The binder covers a mixed surface on a SWIM zinc finger family protein from an unclassified Endozoicomonas: a charged, largely helical stretch near the N-terminus, an acidic loop, and a partly hydrophobic patch further along the chain. Every structure here is predicted, and every effect on binding is judged from those predictions, not measured.

Target: MHSLNPDLIDLFRAKTAQRGVDYFRRNKVISLELDDETGILSGQVKGSEGRVYLVDIELNPYPDDPAEDAVSGTCTCPIQFNCKHVCALMLRAEKHFGRGSN

Starting antibody Fv: VH: QVQLQQPGADLVRPGVSVKLSCKASGYTFTSYDMNWVKQRPGQGLEWIGMINPGSGKARLSQKFKDKATLTVDKSSSTAYMQLSSPTSEDSAVYYCAREGDFTPGFSYWGQGTLVTVSA VL: DIVLTQSPASLTVSLGQRATISCRASKSFKRRKFNFAEWYQQKPGQPPKLLIYRNSNLESGIPARFSGSGSRTDFTLTINPVEADDVATYYCQQYYSFLYTFGGGTKLEIK

In silico complex, binder last:
């Protein structure tokens, strides 16, 4: 509906981002928690066939090396790393914590 | 049924830029990054870069930042790689390749274009 | 930059034997929980063919005698048993933060 932050989408490969946007728009993210002290974002994302995946994301895990991943997301899904569920959780978090997205 | 079509060969004069093509079919062109890989005769594989055909955003390896330019034409589902100021070091087979559905690994490859830069 | 070092550079085995090819990354991504390698087979005059993705997952259509393992900086492709059709050059690959790197290749020969 509203424009998505292209800087966030560009953190993922094309197909991953497309699938993540789809999951975000279909409300597949069912829980979200940010630990302000560690900067770890956690949440639950619905998958197919009644499965729920647990996602943990470390934002900017290598602040001293701009060539490293800006996002390090793990997921209990078979892809395990920086998957569509990670992307969907990131989009949900930006909407939730961004002042203009309420 | 995914296919990546490349011309088999291209003879190039030194210093004259060349633009290689990779025509995609059998999938939604804008949904997957397109990759380019160089292989000199008898040598290994070198990744050149990738382009997101939806956004047009390209990312190049450090080695190829001043050598290659990646573009796309969405209307013809064709990716392009332009080699600037070719030298004999640019004589190689150039592949286009697409990632798999569930892996960043390259599940689909073109047959490659043999570029020969005349001395 | 990540450098992938494959060993051996060439390998000669008998039909029916086990072949083991190693791939070592020059650095580990310290905070990333998963480090993945992909493996390719390439025969002369052909593009590479994906065999194994994310360390140990077999690509569709690839025989089960190909297997992969590894973690952090050390990755292994195993062919067991080796068949005549396996004569090829094998490459490992890593994806890291929108950058791909290939290993130098391992040429497999019979006898």
């Amino acid at each position: 509906m509203h424009s998505l932050n292209p800087d966030l989408i560009d953190l993922f490969r094309a197909k991953t981002a497309q699938r993540g946007v789809d999951y975000f728009r279909r409300n597949k993210v069912i829980s979200l928690e940010l630990d302000d002290e560690t900067g770890i974002l956690s949440g639950q994302v619905k998958g197919s066939e009644g499965r729920v995946y647990l996602v943990d994301i470390e934002l900017n895990p290598y602040p001293d090396d701009p060539a490293e991943d800006a996002v390090s997301g793990t997921c209990t899904c078979p892809i395990q790393f920086n998957c569509k569920h990670v992307c969907a959780l990131m989009l949900r978090a930006e909407k939730h914590f961004g002042r203009g997205s309420n | 049924q995914v296919q990546l079509q490349q011309p088999g060969a291209d003879l190039v004069r030194p210093g004259v830029s060349v633009k290689l093509s990779c025509k995609a079919s059998g999938y939604t062109f804008t949904s997957y990054d397109m990759n380019w890989v160089k292989q000199r005769p008898g040598q290994g594989l070198e990744w050149i870069g990738m382009i997101n055909p939806g956004s047009g955003k390209a990312r190049l390896s450090q080695k190829f930042k001043d050598k290659a330019t990646l573009t796309v034409d969405k209307s013809s589902s064709t990716a392009y790689m332009q080699l600037s100021s070719p030298t004999s070091e640019d004589s190689a087979v150039y592949y286009c390749a697409r990632e798999g559905d569930f892996t960043p690994g390259f599940s689909y490859w073109g047959q490659g274009t043999l570029v020969t830069v005349s001395a | 930059d990540i450098v992938l070092t494959q060993s051996p550079a060439s390998l000669t085995v008998s039909l029916g034997q086990r072949a083991t090819i190693s791939c070592r990354a020059s650095k580990s991504f310290k905070r990333r929980k998963f480090n993945f390698a992909e493996w390719y087979q390439q025969k002369p005059g052909q593009p590479p063919k994906l065999l194994i993705y994310r360390n140990s997952n077999l690509e569709s259509g690839i025989p089960a005698r190909f297997s992969g393992s590894g973690s952090r900086t050390d990755f292994t492709l195993t062919i067991n048993p080796v068949e005549a059709d396996d004569v090829a050059t094998y490459y490992c690959q890593q994806y890291y933060s929108f950058l791909y790197t290939f290993g130098g290749g391992t040429k497999l020969e019979i006898k």

Binder residues carry H: or L: for the heavy or light chain, and target residues have no prefix. Numbering is sequential along each chain. Each design is made from, and compared with, the best so far, called the working design.

H:E99→T + H:T103→S likely makes a much poorer binder than the starting design. In CDR-H3, H:E99 forms a salt bridge with R13, which H:T103 only grazes. The mutant has no reliable pose from which to read new contacts. Losing the charge opposite R13 is the plausible cause, though the two mutations are not separated.

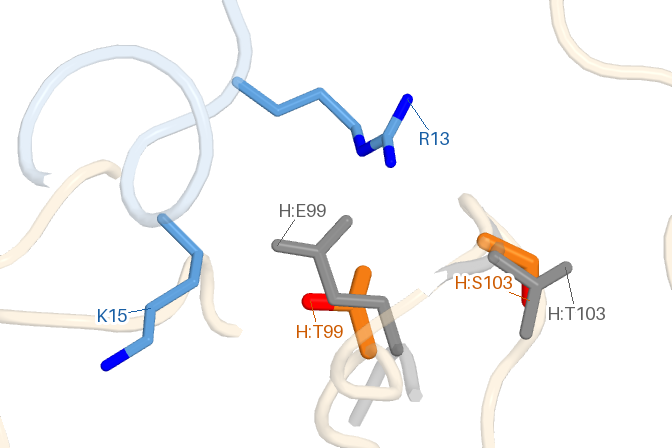
H:E99→T + H:T103→S near R13 and K15, with old side chains gray, new ones orange and target residues blue. These views use one predicted model apiece and draw its polar contacts as dashes; the text goes by what most predictions agree on, which may be fewer bonds.

Carrying L:S97→I, the binder is predicted to form a weaker interaction than the working design. Both side chains rest against D69 from CDR-L3, and the mutant adds packing on D10 through H:K57 and L:F98. These contacts do not explain the decline, though a bulky hydrocarbon may suit the acidic loop less well than a small hydroxyl.

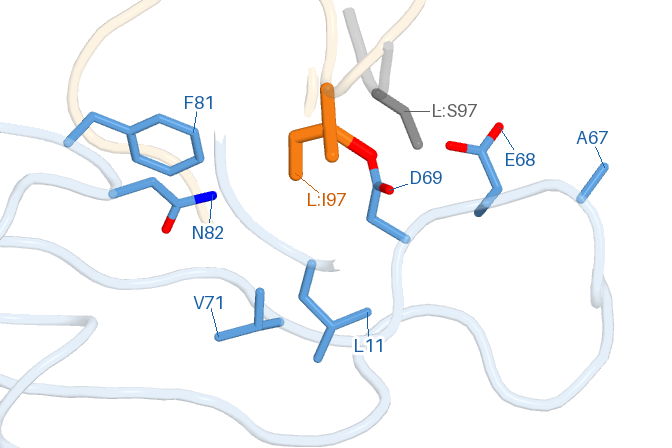
L:S97→I with A67, E68, D69 and nearby target residues.

The computed effect of H:S31→Q + H:Y32→I + H:F102→W on binding is about neutral, so the working design stays. In CDR-H1, glutamine keeps the backbone hydrogen bond to K15 but packs on Q18 where serine hydrogen-bonds to it. Isoleucine largely gives up the tyrosine's packing on K15. In CDR-H3, tryptophan lies against R19 instead of I79. H:E99 and H:G100 gain polar contacts with K15, while H:P104 leaves R13 and L:F29 leaves E68, so gains and losses may cancel.

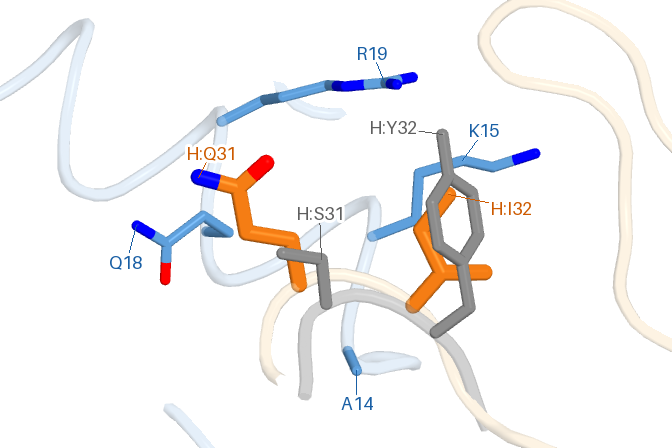
H:S31→Q + H:Y32→I with A14, K15, Q18 and R19.

H:D33→S yields a binder expected to grip the target far less firmly. This CDR-H1 aspartate packs on A14 and hydrogen-bonds to its backbone, and with serine no dependable pose emerges. Serine can hydrogen-bond too, but it probably lacks the reach or charge needed here.

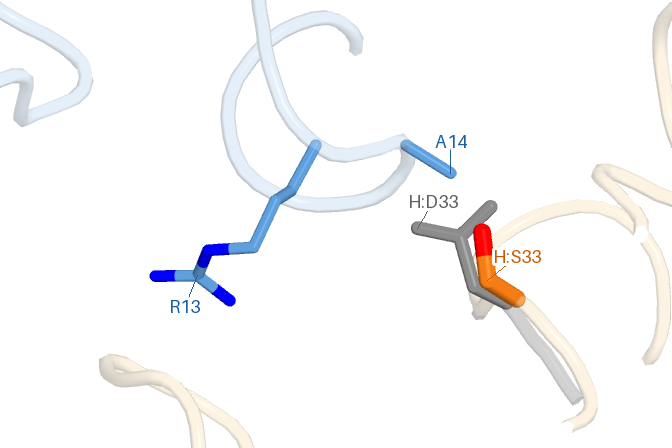
H:D33→S beside R13 and A14.

With H:S107→D + L:N57→T + L:F98→R in place, the binder is predicted to outbind the working design, and replaces it. The first two positions make no lasting target contact before or after. In CDR-L3, L:F98 packs on L11, F12 and R13. Arginine keeps the L11 contact and adds a salt bridge and a hydrogen bond to the backbone of D10. H:R59 trades its own bond to that backbone for a salt bridge with D10, and CDR-H3 gains contacts with R13 and R19. Arginine suits an acid beside a hydrophobic residue, but its share of the gain is not isolated.

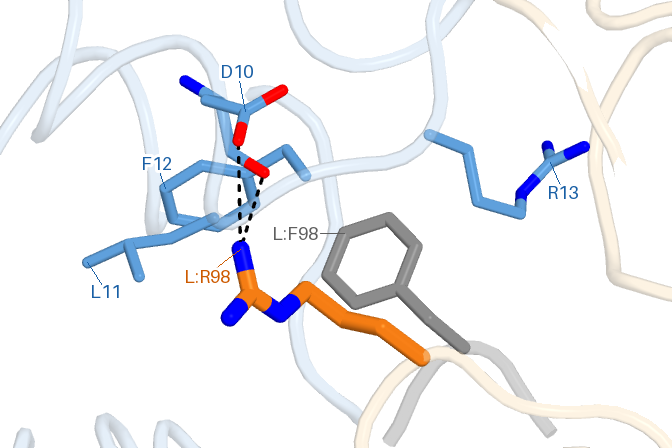
L:F98→R with D10, L11, F12 and R13.

The modelled interaction between the target and the H:E99→R variant suffers badly. Glutamate packs against R13 and pairs with its charge, whereas arginine would bring like charges together, and no reliable pose is found. Together with the threonine design, this suggests that R13 needs an acidic partner here.

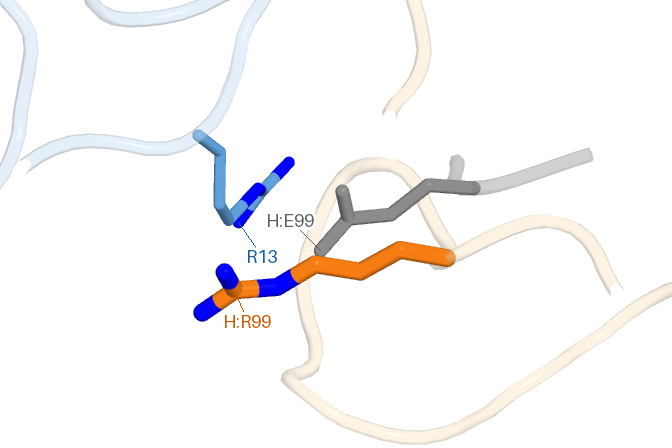
H:E99→R beside R13.

L:N35→S likely gives a better binder, and it joins the working design. Neither residue at this CDR-L1 position holds a steady contact with the target. Elsewhere, H:R59 regains its hydrogen bond to the D10 backbone, and L:R54 bonds to the backbone of P78 and I79. The smaller side chain may let neighbouring loops settle differently, an indirect effect that the contacts cannot confirm.

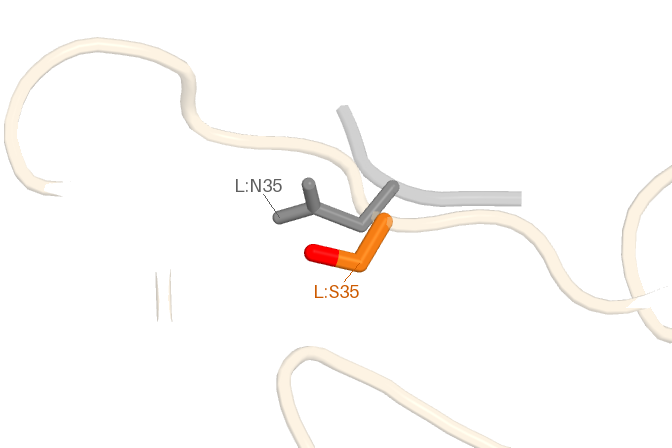
L:N35→S, with no target residue close enough to be drawn.

Carrying H:D33→L, the binder is expected to interact far more weakly than the working design. Leucine is close to aspartate in size and shape, but its side chain cannot hydrogen-bond to the A14 backbone, and the complex has no trustworthy pose. Since neither a small polar residue nor a hydrophobic one substitutes, the carboxylate itself seems to matter.

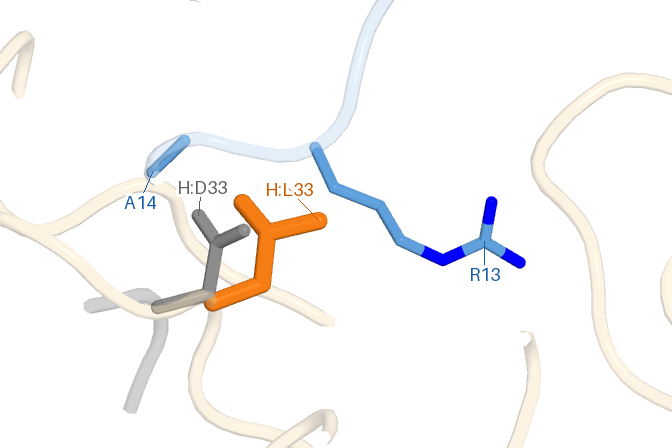
H:D33→L beside R13 and A14.

The predicted effect of L:F34→Q is roughly neutral, and it is not carried forward. In CDR-L1, the ring's packing on Q80 becomes a hydrogen bond, while L:R54 loses its own bond to Q80. L:R31 and L:R98 gain hydrogen bonds to S72 and the F12 backbone. Q80 apparently accepts either an aromatic or an amide neighbour.

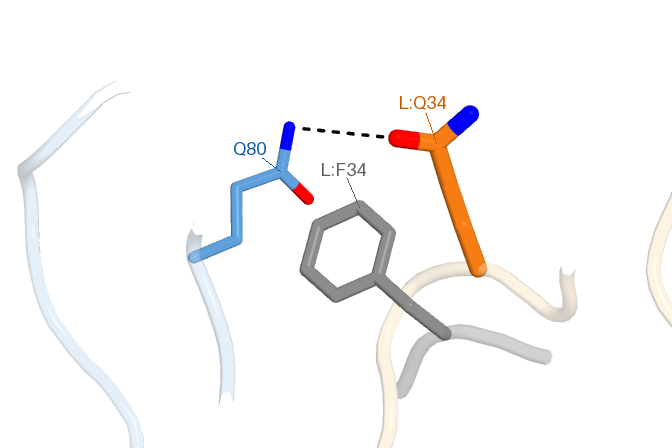
L:F34→Q beside Q80.

H:D101→K + L:F29→R + L:R31→L yields a binder predicted to hold the target much less firmly. H:D101 forms a salt bridge with R19 and backbone hydrogen bonds with R13 and R19. L:R31 pairs with E58 and packs on P61 and Y62, while L:F29 only brushes the acidic loop. The mutant cannot be placed with confidence. Removing two salt bridges and setting lysine opposite R19 could explain this, but no single mutation can be blamed.

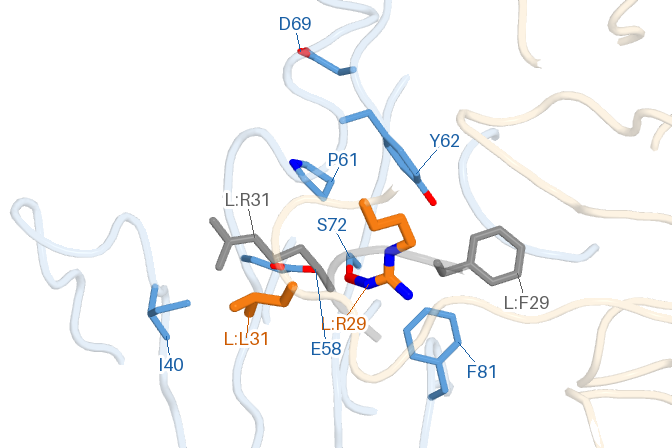
L:F29→R + L:R31→L with E58, P61, Y62, D69 and nearby target residues.

With H:G100→S in place, the binder appears in the models to match the working design, which keeps its glycine. Both residues hydrogen-bond to R13 through their backbone. That bond needs no side chain, and there seems to be room for a small one.

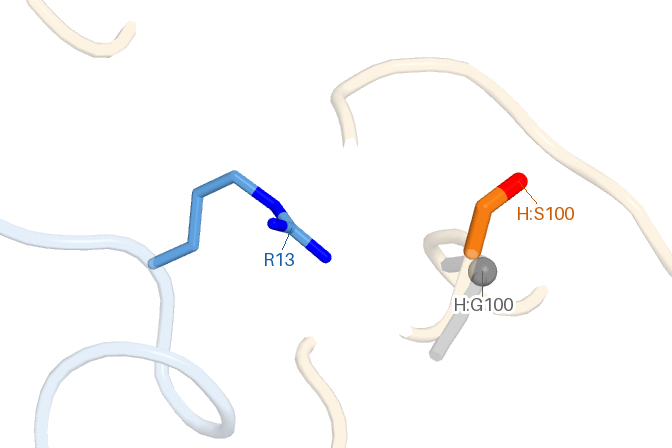
H:G100→S beside R13.

The computed interaction between the target and the H:F102→Y + L:R32→G variant benefits, making this the working design. Tyrosine keeps the phenylalanine's backbone hydrogen bond to R13 and its packing on R19. Glycine gives up the arginine's salt bridge with D69 and its packing on F81. However, L:R31 leaves P61 and Y62 to take over D69, and L:F29 settles on A67 and E68, while L:R54 loses its bond to P78. Glycine's flexibility may let CDR-L1 refit the acidic loop, though the tyrosine could also contribute.

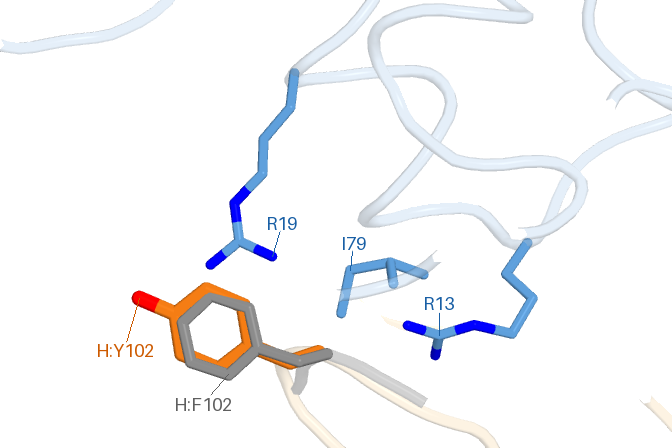
H:F102→Y with R13, R19 and I79.

L:F29→H + L:R98→Y likely makes a much poorer binder than the working design, and the pose shifts. Histidine packs on F81 instead of A67 and E68. Tyrosine keeps L11 but abandons the arginine's contacts with F12 and the D10 backbone, reaching D69 and the A70 backbone instead. CDR-L3 gains contacts with E68, but the heavy chain loses the salt bridges from H:K57 to D7 and H:R59 to D10, along with the H:D101 backbone bond to R13. The binder seems to favor the acidic loop at the expense of the N-terminal stretch.

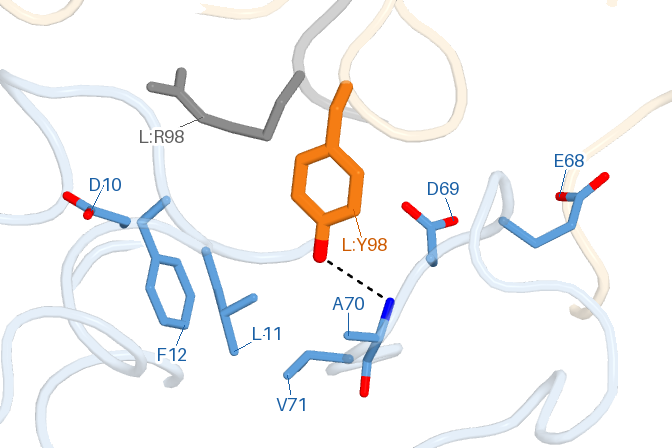
L:R98→Y with D10, L11, F12, D69, A70 and nearby target residues.

Carrying H:T103→V + L:R98→Y, the binder again forms a far weaker predicted interaction. Valine makes a backbone hydrogen bond to R13, which threonine only skims, but tyrosine retains just L11 of the arginine's partners. L:Y96 gains a bond to E68, and the same three heavy-chain contacts disappear. That repeated loss points to the shared tyrosine, although it is never tested alone.

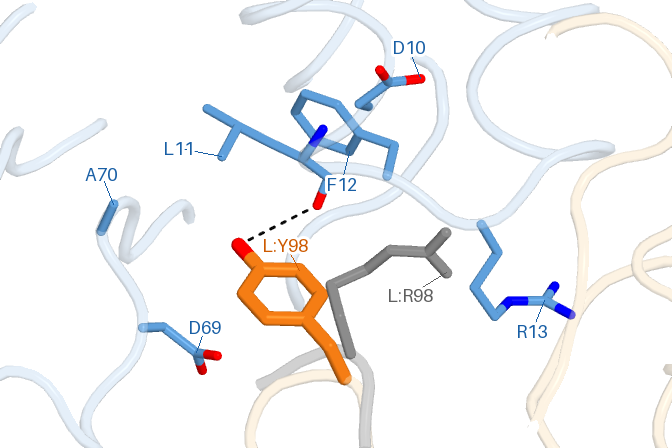
L:R98→Y with D10, L11, F12, R13, D69 and A70.

The modelled effect of L:K30→I on binding is negative, so the lysine stays. Isoleucine preserves this CDR-L1 position's packing on Y62 and E68 and its backbone hydrogen bond to E68. CDR-L3 gains contacts with A67 and E68, but L:K27 loses its salt bridge with E68, and H:R59 its bridge with D10. Positive charge near the acidic loop may help even without a salt bridge of its own.

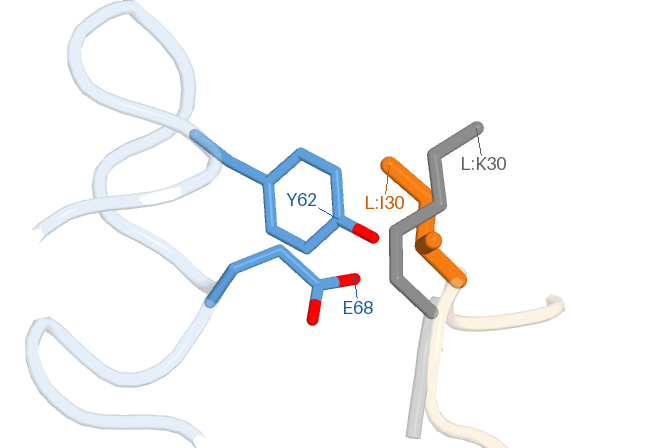
L:K30→I with Y62 and E68.

The best design overall carries H:F102→Y + H:S107→D + L:R32→G + L:N35→S + L:N57→T + L:F98→R. It has a confidently modelled interface and is predicted to bind far better than the start.

Final sequence: VH: QVQLQQPGADLVRPGVSVKLSCKASGYTFTSYDMNWVKQRPGQGLEWIGMINPGSGKARLSQKFKDKATLTVDKSSSTAYMQLSSPTSEDSAVYYCAREGDYTPGFDYWGQGTLVTVSA VL: DIVLTQSPASLTVSLGQRATISCRASKSFKRGKFSFAEWYQQKPGQPPKLLIYRNSTLESGIPARFSGSGSRTDFTLTINPVEADDVATYYCQQYYSRLYTFGGGTKLEIK

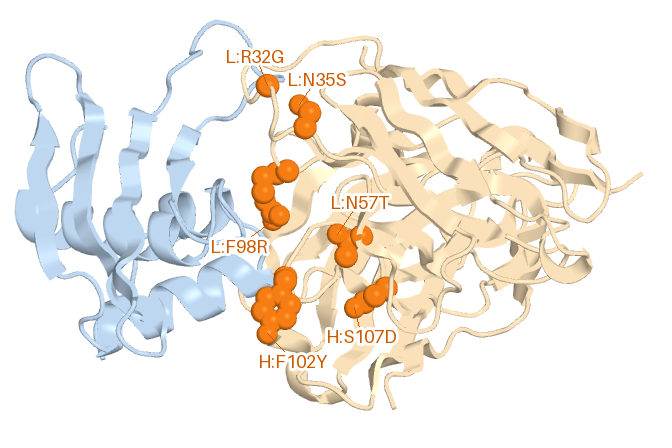
The whole final complex, with the target pale blue, the binder pale orange and side chains that differ from the start as orange spheres.

The predictions favor a binder that matches each charged patch of this target. R13, A14 and R19 call for acidic partners: glutamate at H:99 for R13, aspartate at H:33 for the A14 backbone and, less certainly, aspartate at H:101 for R19. Backbone hydrogen bonds from CDR-H3 surround R13, and an aromatic ring at H:102 rests on R19. Around D7 and D10, the models favor the basic residues H:K57, H:R59 and L:R98. The acidic loop from D65 to D69 suits a basic CDR-L1, with L:K27, L:K30 and L:R31, helped by L:F29 packing on A67 and E68.

Small residues are favored at L:35 and L:97, and possibly at L:32. There is latitude at L:34 and H:100, and apparently at H:31 and H:32. The changes to avoid are removing or reversing the heavy-chain acids, putting isoleucine at L:30 or L:97, and probably putting tyrosine at L:98. Extra contacts with E68 do not appear to make up for losing the heavy chain's salt bridges to D7 and D10.